# Redesigning a minibinder against YjaG

The target is YjaG, an uncharacterized protein from Salmonella typhi.

Target sequence: MLQNPIHLRLERLESWQHVTFMACLCERMYPNYAMFCKQTEFGDGQIYRRILDLIWETLTVKDAKVNFDSQLEKFEEAIPAADDYDLYGVYPAIDACVALSELMHSRLSGETLEHAIEVSKTSITTVAMLEMTQAGREMTDEELKTNPAVEQEWDIQWEIFRLLADCEERDIELIKGLRADLREAGESNIGINFQQ

Starting binder: MILTKEEKRKLTLKELLEYAKNQPGVHEGAPEIMAKKPPPDTPQGKLYKKYQELPKGKKEWLVEKARRYLRGEPPPPR

Modelled complex:
Amino acid sequence: MLQNPIHLRLERLESWQHVTFMACLCERMYPNYAMFCKQTEFGDGQIYRRILDLIWETLTVKDAKVNFDSQLEKFEEAIPAADDYDLYGVYPAIDACVALSELMHSRLSGETLEHAIEVSKTSITTVAMLEMTQAGREMTDEELKTNPAVEQEWDIQWEIFRLLADCEERDIELIKGLRADLREAGESNIGINFQQ
Amino acid sequence: MILTKEEKRKLTLKELLEYAKNQPGVHEGAPEIMAKKPPPDTPQGKLYKKYQELPKGKKEWLVEKARRYLRGEPPPPR
Repeated sequence: MLQNPIHLRLERLESWQHVTFMACLCERMYPNYAMFCKQTEFGDGQIYRRILDLIWETLTVKDAKVNFDSQLEKFEEAIPAADDYDLYGVYPAIDACVALSELMHSRLSGETLEHAIEVSKTSITTVAMLEMTQAGREMTDEELKTNPAVEQEWDIQWEIFRLLADCEERDIELIKGLRADLREAGESNIGINFQQ
Repeated sequence: MILTKEEKRKLTLKELLEYAKNQPGVHEGAPEIMAKKPPPDTPQGKLYKKYQELPKGKKEWLVEKARRYLRGEPPPPR
């Protein structure tokens, strides 16, 4: 998994900032899952959107509560098995599901730092795998560090981090703005757009 | 236009996302690749399977960890 100094910096943030960081990355990865679901008619492509919307609600509405154990049970059936599909797109879809599962587990465990680091790495892994697939060869960690697509995804994670780190207390308008910016952009971490 | 790291850091998130969307040579062909069959015996296909298998095993562990936490039990071994 790729290493980056952002993972040490995340230690300085609080739980709501970790959860918001993860929600941003899940929002960015969602088009990969949605496109897969549309192409294969797999499951309910809307369950990902519904869970993510519930998560955003827990960040922006004071008394919002979500039973994440129940949501994780429902979501397990919405994760495609790689062996059932003979198309590349299943892998970015699974990565998006892993990220959302990490986020949900963070709400149960309270270990939001560890989960935020794993979501950060999952997002970069999706990008790195596409780059190696397009290149037709494996790349070393040092080649990936200077790869333009991988650098671009690190830059986006760093900007989300900086916006969150500048807060002294939970900032509802910042959280809503992050969600809006990511949905409005519509492009995933590997350049997939699923705005019908 | 290609921006330096320092120039990119001056952008708002919205501007950075728009820059990313339009960066030449980045993610070109991704929609086509998403719909392709992965070649079963190529180095790329084998490499991708290795990376993806980690998330599956970890997903199963994370689900069990959450269930034990709700029951007040210690986490499962990794």

All structures and binding effects described here were predicted by computer, and none was measured in an experiment.

1. The first round paired Pro31Val, in the binder's third helix, with Leu62Tyr, in its fifth. Pro31 rested on target Ile192, while Leu62 only grazed target Glu102. Predicted affinity stayed about the same, and neither swap was kept. Val31 moved to target Met35, and Tyr62 lay along target Val98, Ser101, Glu102 and His105, adding hydrogen bonds without any net benefit for the pair.

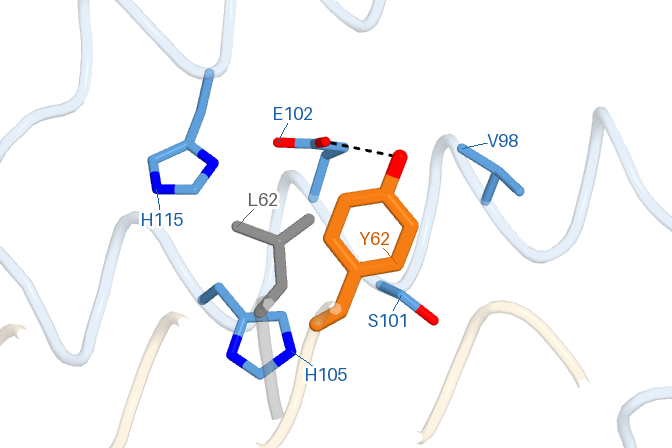
Leu62Tyr, with the old side chain in gray, the new one in orange, and target Val98, Ser101, Glu102, His105 and His115 in blue. Each close-up shows one of several predicted models, with close polar atoms joined by dashes; some don't hold up in repeat predictions, and the text doesn't count them.

2. Ala35Thr altered a third-helix residue that brushed target Gln39 and Leu87. The swap was expected to make little difference and was dropped. Threonine also made only glancing contacts, which probably explains why.

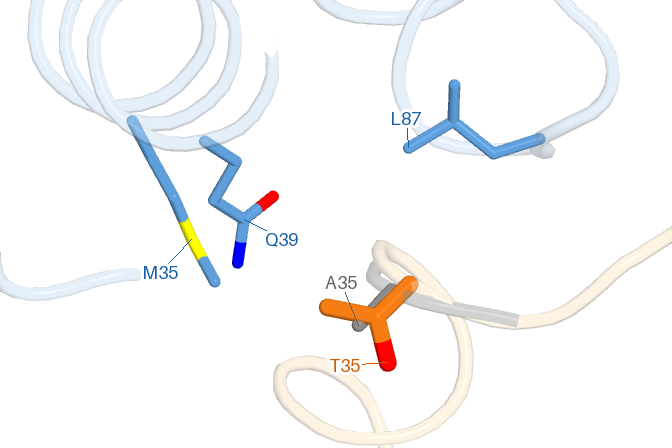
Ala35Thr beside target Met35, Gln39 and Leu87.

3. Ala30Leu and Ile33Asn came together in the third helix. Ala30 scarcely reached the target, whereas Ile33 sat against its Tyr88, Leu130 and Gln134. Predicted binding was essentially unchanged, so the starting design stood. The binder shifted, and Leu30 took up the Tyr88 and Leu130 contacts that Asn33 had lost, so one swap may have compensated for the other.

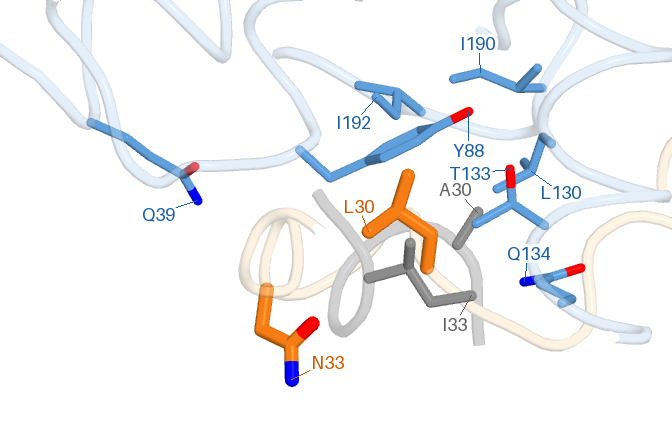
Ala30Leu and Ile33Asn near target Gln39, Tyr88, Leu130 and Gln134.

4. Arg9Asp, in the first helix, was combined with Tyr69Leu, in the fifth. Arg9 lay against the target's similarly charged Arg162, and Tyr69 touched target Leu108. The pair was expected neither to help nor to hurt, and was set aside. Leu69 met target His105 and Ser109. Asp9 hardly reached Arg162, so reversing the charge produced no salt bridge.

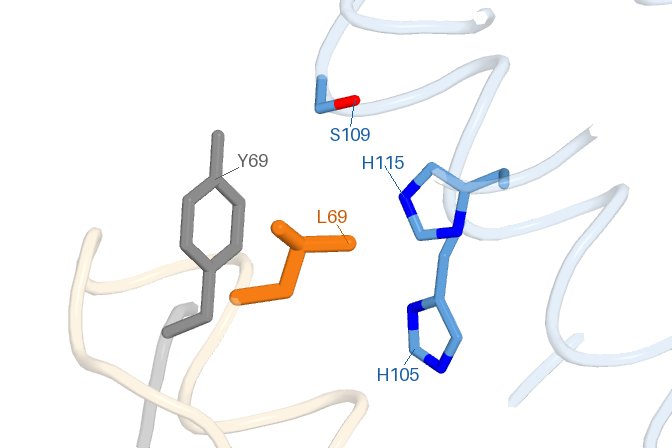
Tyr69Leu near target His105, Ser109 and His115, with the old binder overlaid on the new pose.

5. Val63Asp put an acid in the fifth helix, where valine had leaned on target His105. Predicted affinity held roughly level, and valine stayed. The binder shifted, with Asp63 close to the target's negatively charged Glu76. New contacts from the binder's fourth helix may have offset the repulsion.

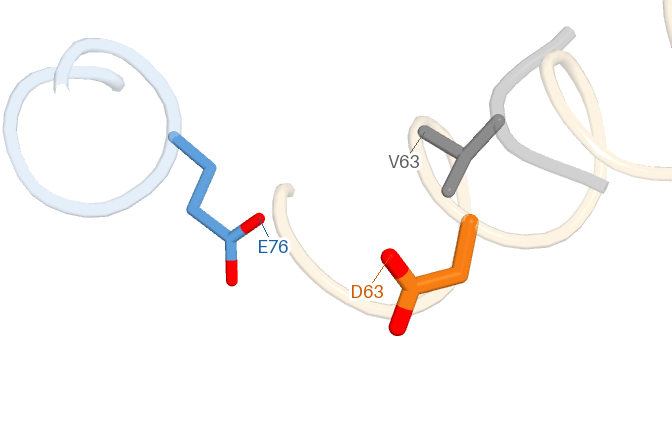
Val63Asp near target Glu76, with the old binder overlaid on the new pose.

6. Leu13His was tried with Pro31Val. In the second helix, Leu13 nestled against target Glu159, Ile160 and Leu163, while Pro31 touched target Ile192. The result was a poorer predicted binder and was discarded. The pose shifted, His13 additionally reached target Leu178 and Asp181, and Val31 again met target Met35. A polar ring may suit this partly greasy patch less well than leucine, though the histidine was never tested alone.

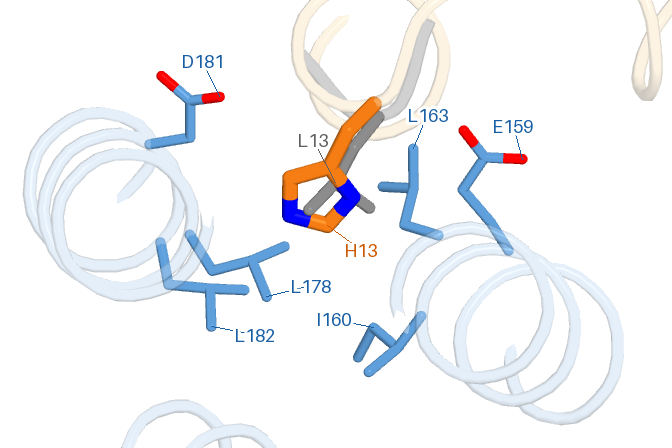
Leu13His among target Glu159, Ile160, Leu163, Leu178, Asp181 and Leu182.

7. Next came Val26Trp and Ile33Leu. Val26, in a binder loop, touched target Pro148 and Ala149, and Ile33 covered target Tyr88, Leu130 and Gln134. Predicted affinity decreased, and both swaps were dropped. Trp26 traded Ala149 for target Gln152, while Leu33 touched target Tyr88 and Thr133. Binder Lys36 lost its backbone hydrogen bond to Tyr88, suggesting that the new shapes disturbed how this stretch was seated.

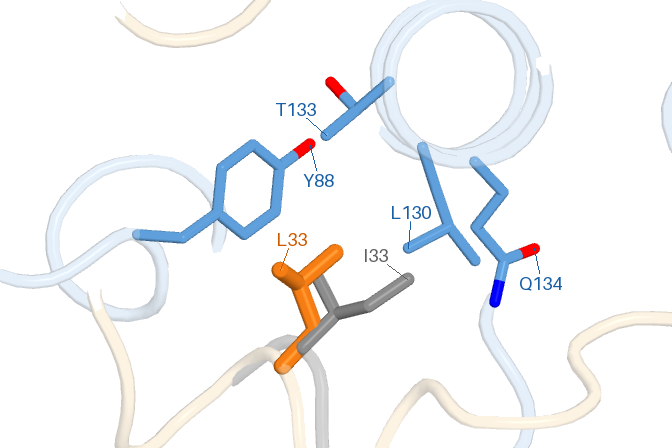
Ile33Leu beside target Tyr88, Leu130, Thr133 and Gln134.

8. Lys21Leu changed a second-helix residue lying against target Glu187, and Ile33Pro changed the isoleucine on the target's Tyr88 and Leu130 patch. Together they were expected to reduce affinity, so neither was kept. Leu21 still touched Glu187, but the binder shifted and Pro33 left the patch for target Met35. Proline may have distorted the helix, and unlike in round 3, there was no Leu30 to fill in.

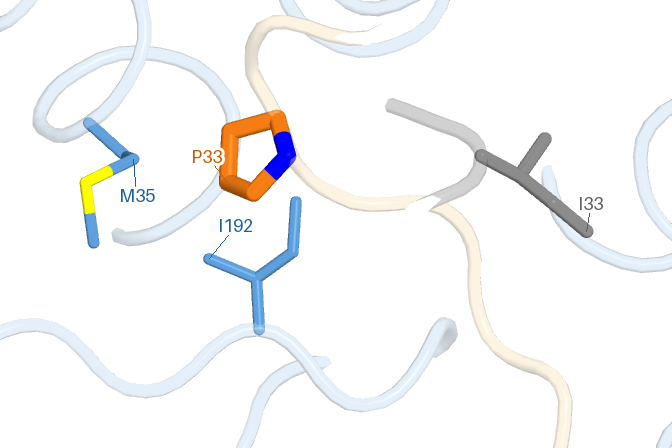
Ile33Pro near target Met35 and Ile192, with the old binder overlaid on the new pose.

9. Val26Met was paired with Met34Ile. Val26 touched target Pro148 and Ala149; third-helix Met34 touched target Gly89, Pro92 and Ile192 and shared a backbone hydrogen bond with Gly89. Predicted affinity increased slightly, making this the best design so far. Met26 kept both neighbors and added target Gln152, while Ile34 kept the hydrogen bond but lost Pro92. Methionine's flexible reach may have helped, but either swap could have been responsible.

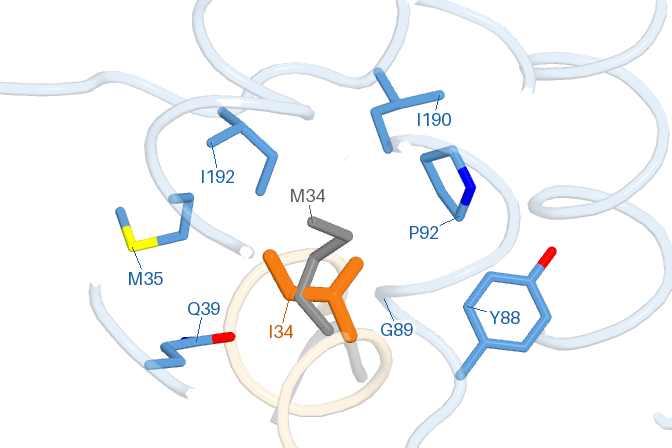
Met34Ile among target Tyr88, Gly89, Pro92, Ile190 and Ile192.

10. Leu70Glu replaced a fifth-helix leucine that only skimmed target Asp69. This single swap was expected to enhance affinity greatly and was carried forward. Its own contacts do not explain the gain, since Glu70 sat near another acid, target Glu73. The effect may have been indirect: elsewhere, binder Lys37 and Gln44 gained hydrogen bonds to the backbones of target Asp86 and Thr133, respectively.

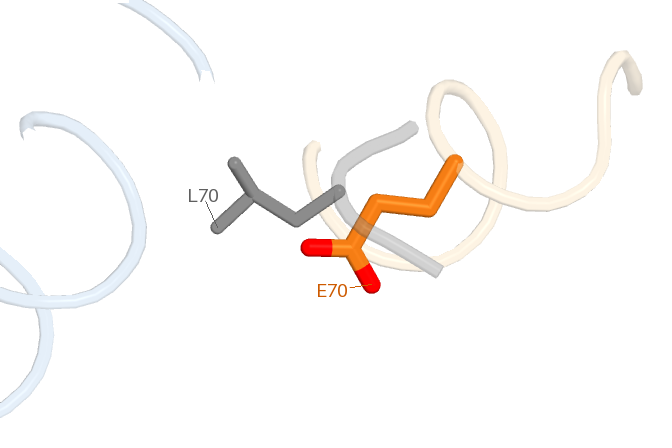
Leu70Glu, with the old binder overlaid on the new pose.

11. His27Phe and Gln52Phe introduced two phenyl rings. Loop residue His27 touched target Ile190 and Gly191 and hydrogen-bonded to the backbone of target Asn189; fourth-helix Gln52 rested on target Tyr91. Predicted affinity decreased sharply, and the pair was rejected. Phe52 added target Asp95 and Met129, while Phe27 lay among target Val127, Leu130, Ala149 and Ile190 without the hydrogen bond. Losing that polar link may have unsettled nearby packing, although neither swap was isolated.

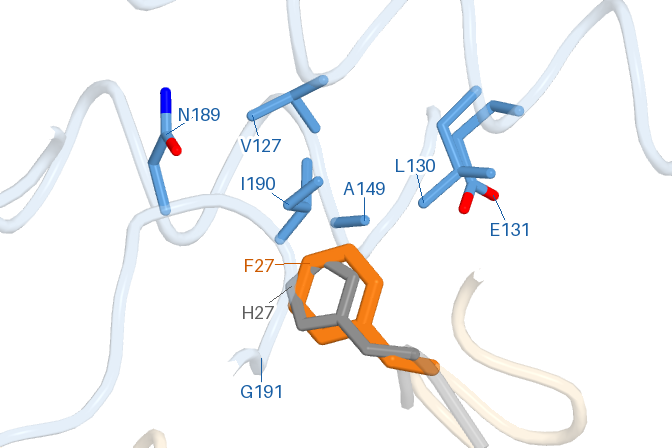
His27Phe among target Val127, Leu130, Ala149, Asn189, Ile190 and Gly191.

12. Tyr19Gln came with Arg78His. Second-helix Tyr19 lay on target Gln152, and Arg78, at the binder's tail, formed salt bridges with target Glu102 and Glu118. This was a far poorer predicted binder and went no further. Gln19 hydrogen-bonded to Gln152, and His78 to target His115, but both salt bridges were gone. A shorter, mostly neutral histidine probably suits that acidic patch poorly, though losing the tyrosine ring may also have mattered.

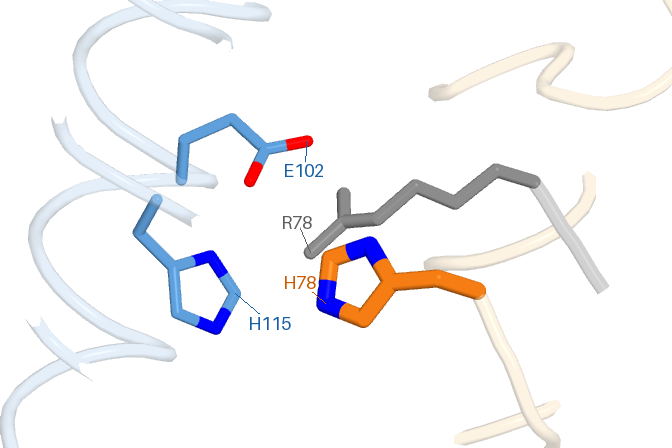
Arg78His near target Glu102 and His115, with the old binder overlaid on the new pose.

13. Gln52Tyr revisited the glutamine resting on target Tyr91. Predicted affinity hardly moved, and glutamine stayed. Tyr52 kept Tyr91, reached target Ile94 and hydrogen-bonded to target Asp95. Tolerance of a ring here hints that His27Phe was the costlier swap in round 11.

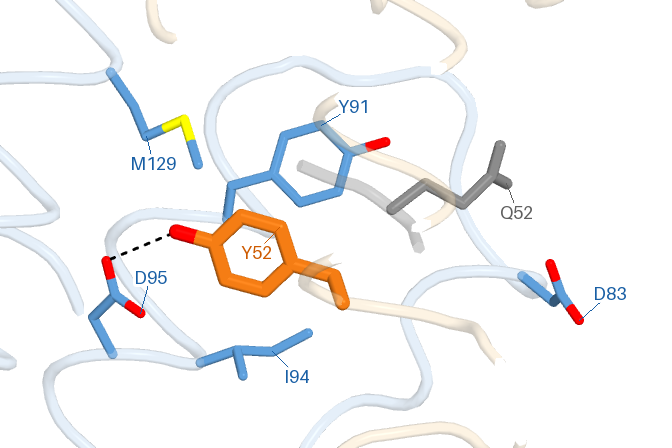
Gln52Tyr beside target Tyr91, Ile94, Asp95 and Met129.

14. Ile34Leu was combined with Lys65Arg. Ile34 touched target Gly89 and Ile192, while fifth-helix Lys65 lay on target His105 and formed a salt bridge with target Glu102. The pair was expected to help, giving a new best design so far. Arg65 kept the same partners, and Leu34 added target Tyr88 and Ile190 while preserving the backbone bond to Gly89. Fuller hydrophobic packing is a possible reason, but arginine could also have contributed.

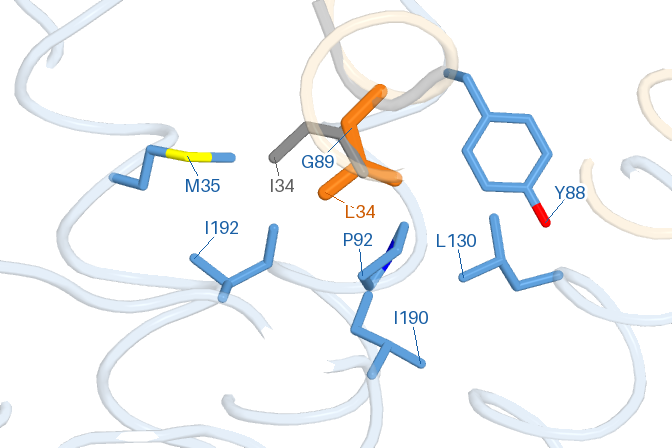
Ile34Leu among target Tyr88, Gly89, Pro92, Ile190 and Ile192.

15. Leu34Met restored the original residue where leucine touched target Tyr88, Gly89, Ile190 and Ile192. The two designs were comparable predicted binders, so leucine remained. Met34 lost Tyr88, gained target Asn32 and Pro92, and held the backbone bond. The site apparently accepts either hydrophobic shape.

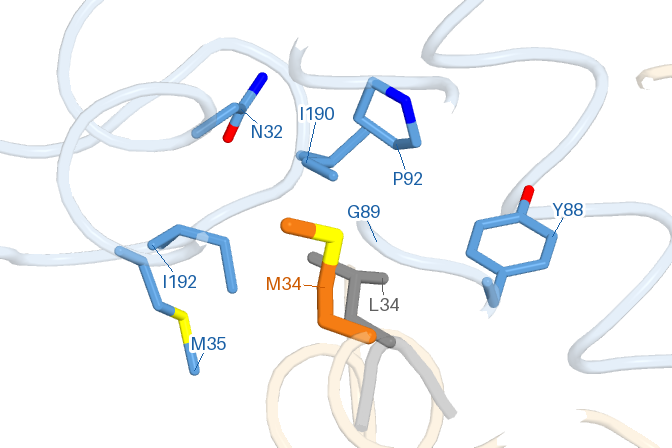
Leu34Met among target Asn32, Tyr88, Gly89, Pro92, Ile190 and Ile192.

16. Pro55Lys changed a fourth-helix proline that had no consistent contact with the target. Predicted affinity increased, and the swap was kept. Lys55 lay against target Tyr91 and formed a salt bridge with target Asp95. Lysine likely fits because its long hydrocarbon stem can cover the ring while its charged tip reaches the acid. Removing proline may also have steadied the helix.

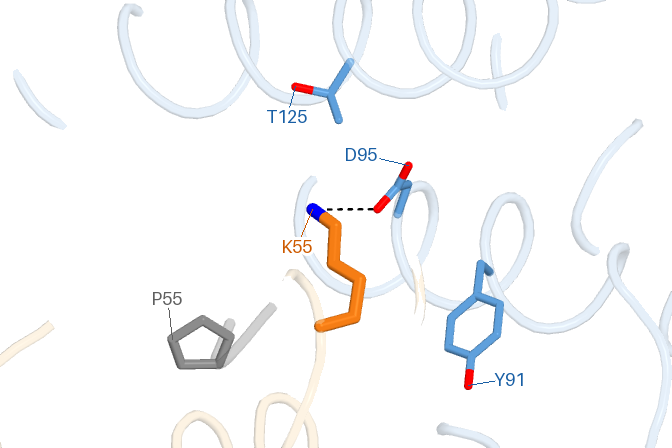
Pro55Lys near target Tyr91, Asp95 and Thr125, with the old binder overlaid on the new pose.

17. Leu11Tyr enlarged a binder loop residue that just brushed target Glu159. No real change in affinity was predicted, and leucine stayed. Tyrosine made the same faint contact, suggesting that this position is too peripheral for extra bulk to matter.

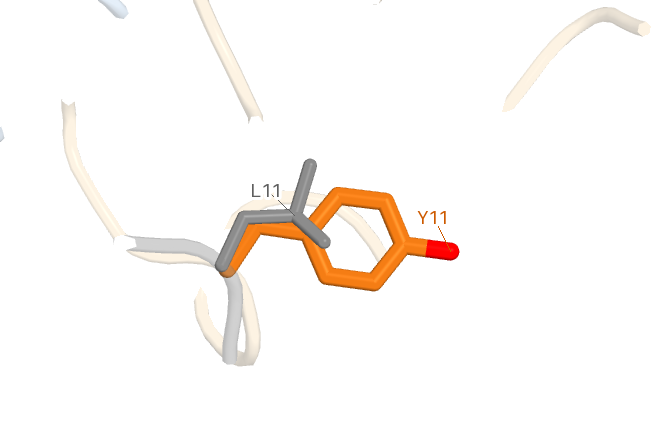
Leu11Tyr in close-up.

The best design overall came from round 16. It carried Val26Met, Met34Leu, Pro55Lys, Lys65Arg and Leu70Glu, and was a far better predicted binder than the starting design, with a confidently modelled interface.

Final binder: MILTKEEKRKLTLKELLEYAKNQPGMHEGAPEILAKKPPPDTPQGKLYKKYQELKKGKKEWLVERARRYERGEPPPPR

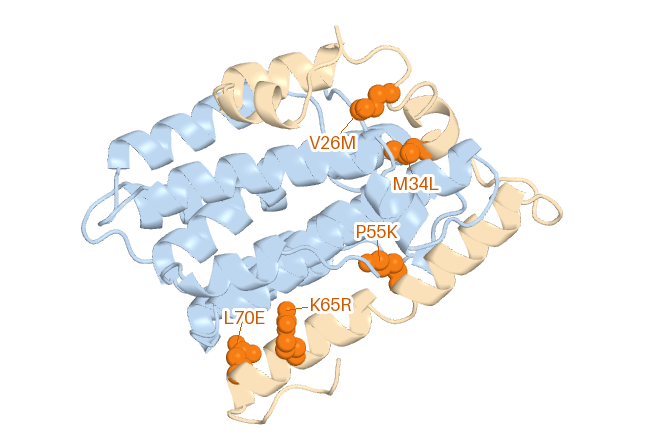
The final complex, with the target in pale blue, the binder in pale orange, and side chains that differ from the start as orange spheres.

Against YjaG, the predictions favor hydrophobic anchors flanked by polar and charged contacts. Binder Leu13, Leu16 and Leu17 covered the target surface around Ile156, Ile160 and Leu182. Binder Ile33 and Leu34 covered the patch formed by target Tyr88, Leu130, Ile190 and Ile192, supported by backbone hydrogen bonds to target Tyr88 and Gly89. Leucine and methionine served about equally at binder position 34, and methionine fitted at 26.

Around those anchors, the predictions favor long, positively charged side chains facing the target's acids: binder Lys55 at Asp95, and binder Arg65 and Arg78 near Glu102. They also strongly favor glutamate over leucine at binder position 70, for reasons its contacts leave unclear.

The warnings all come from paired swaps and are therefore tentative. The predictions lean against putting histidine at binder position 13, leaving target Tyr88 and Leu130 less well covered, replacing binder His27 with a nonpolar ring, or removing the charge of binder Arg78. Extra contacts alone, like those of binder Tyr52, were not enough to raise predicted affinity.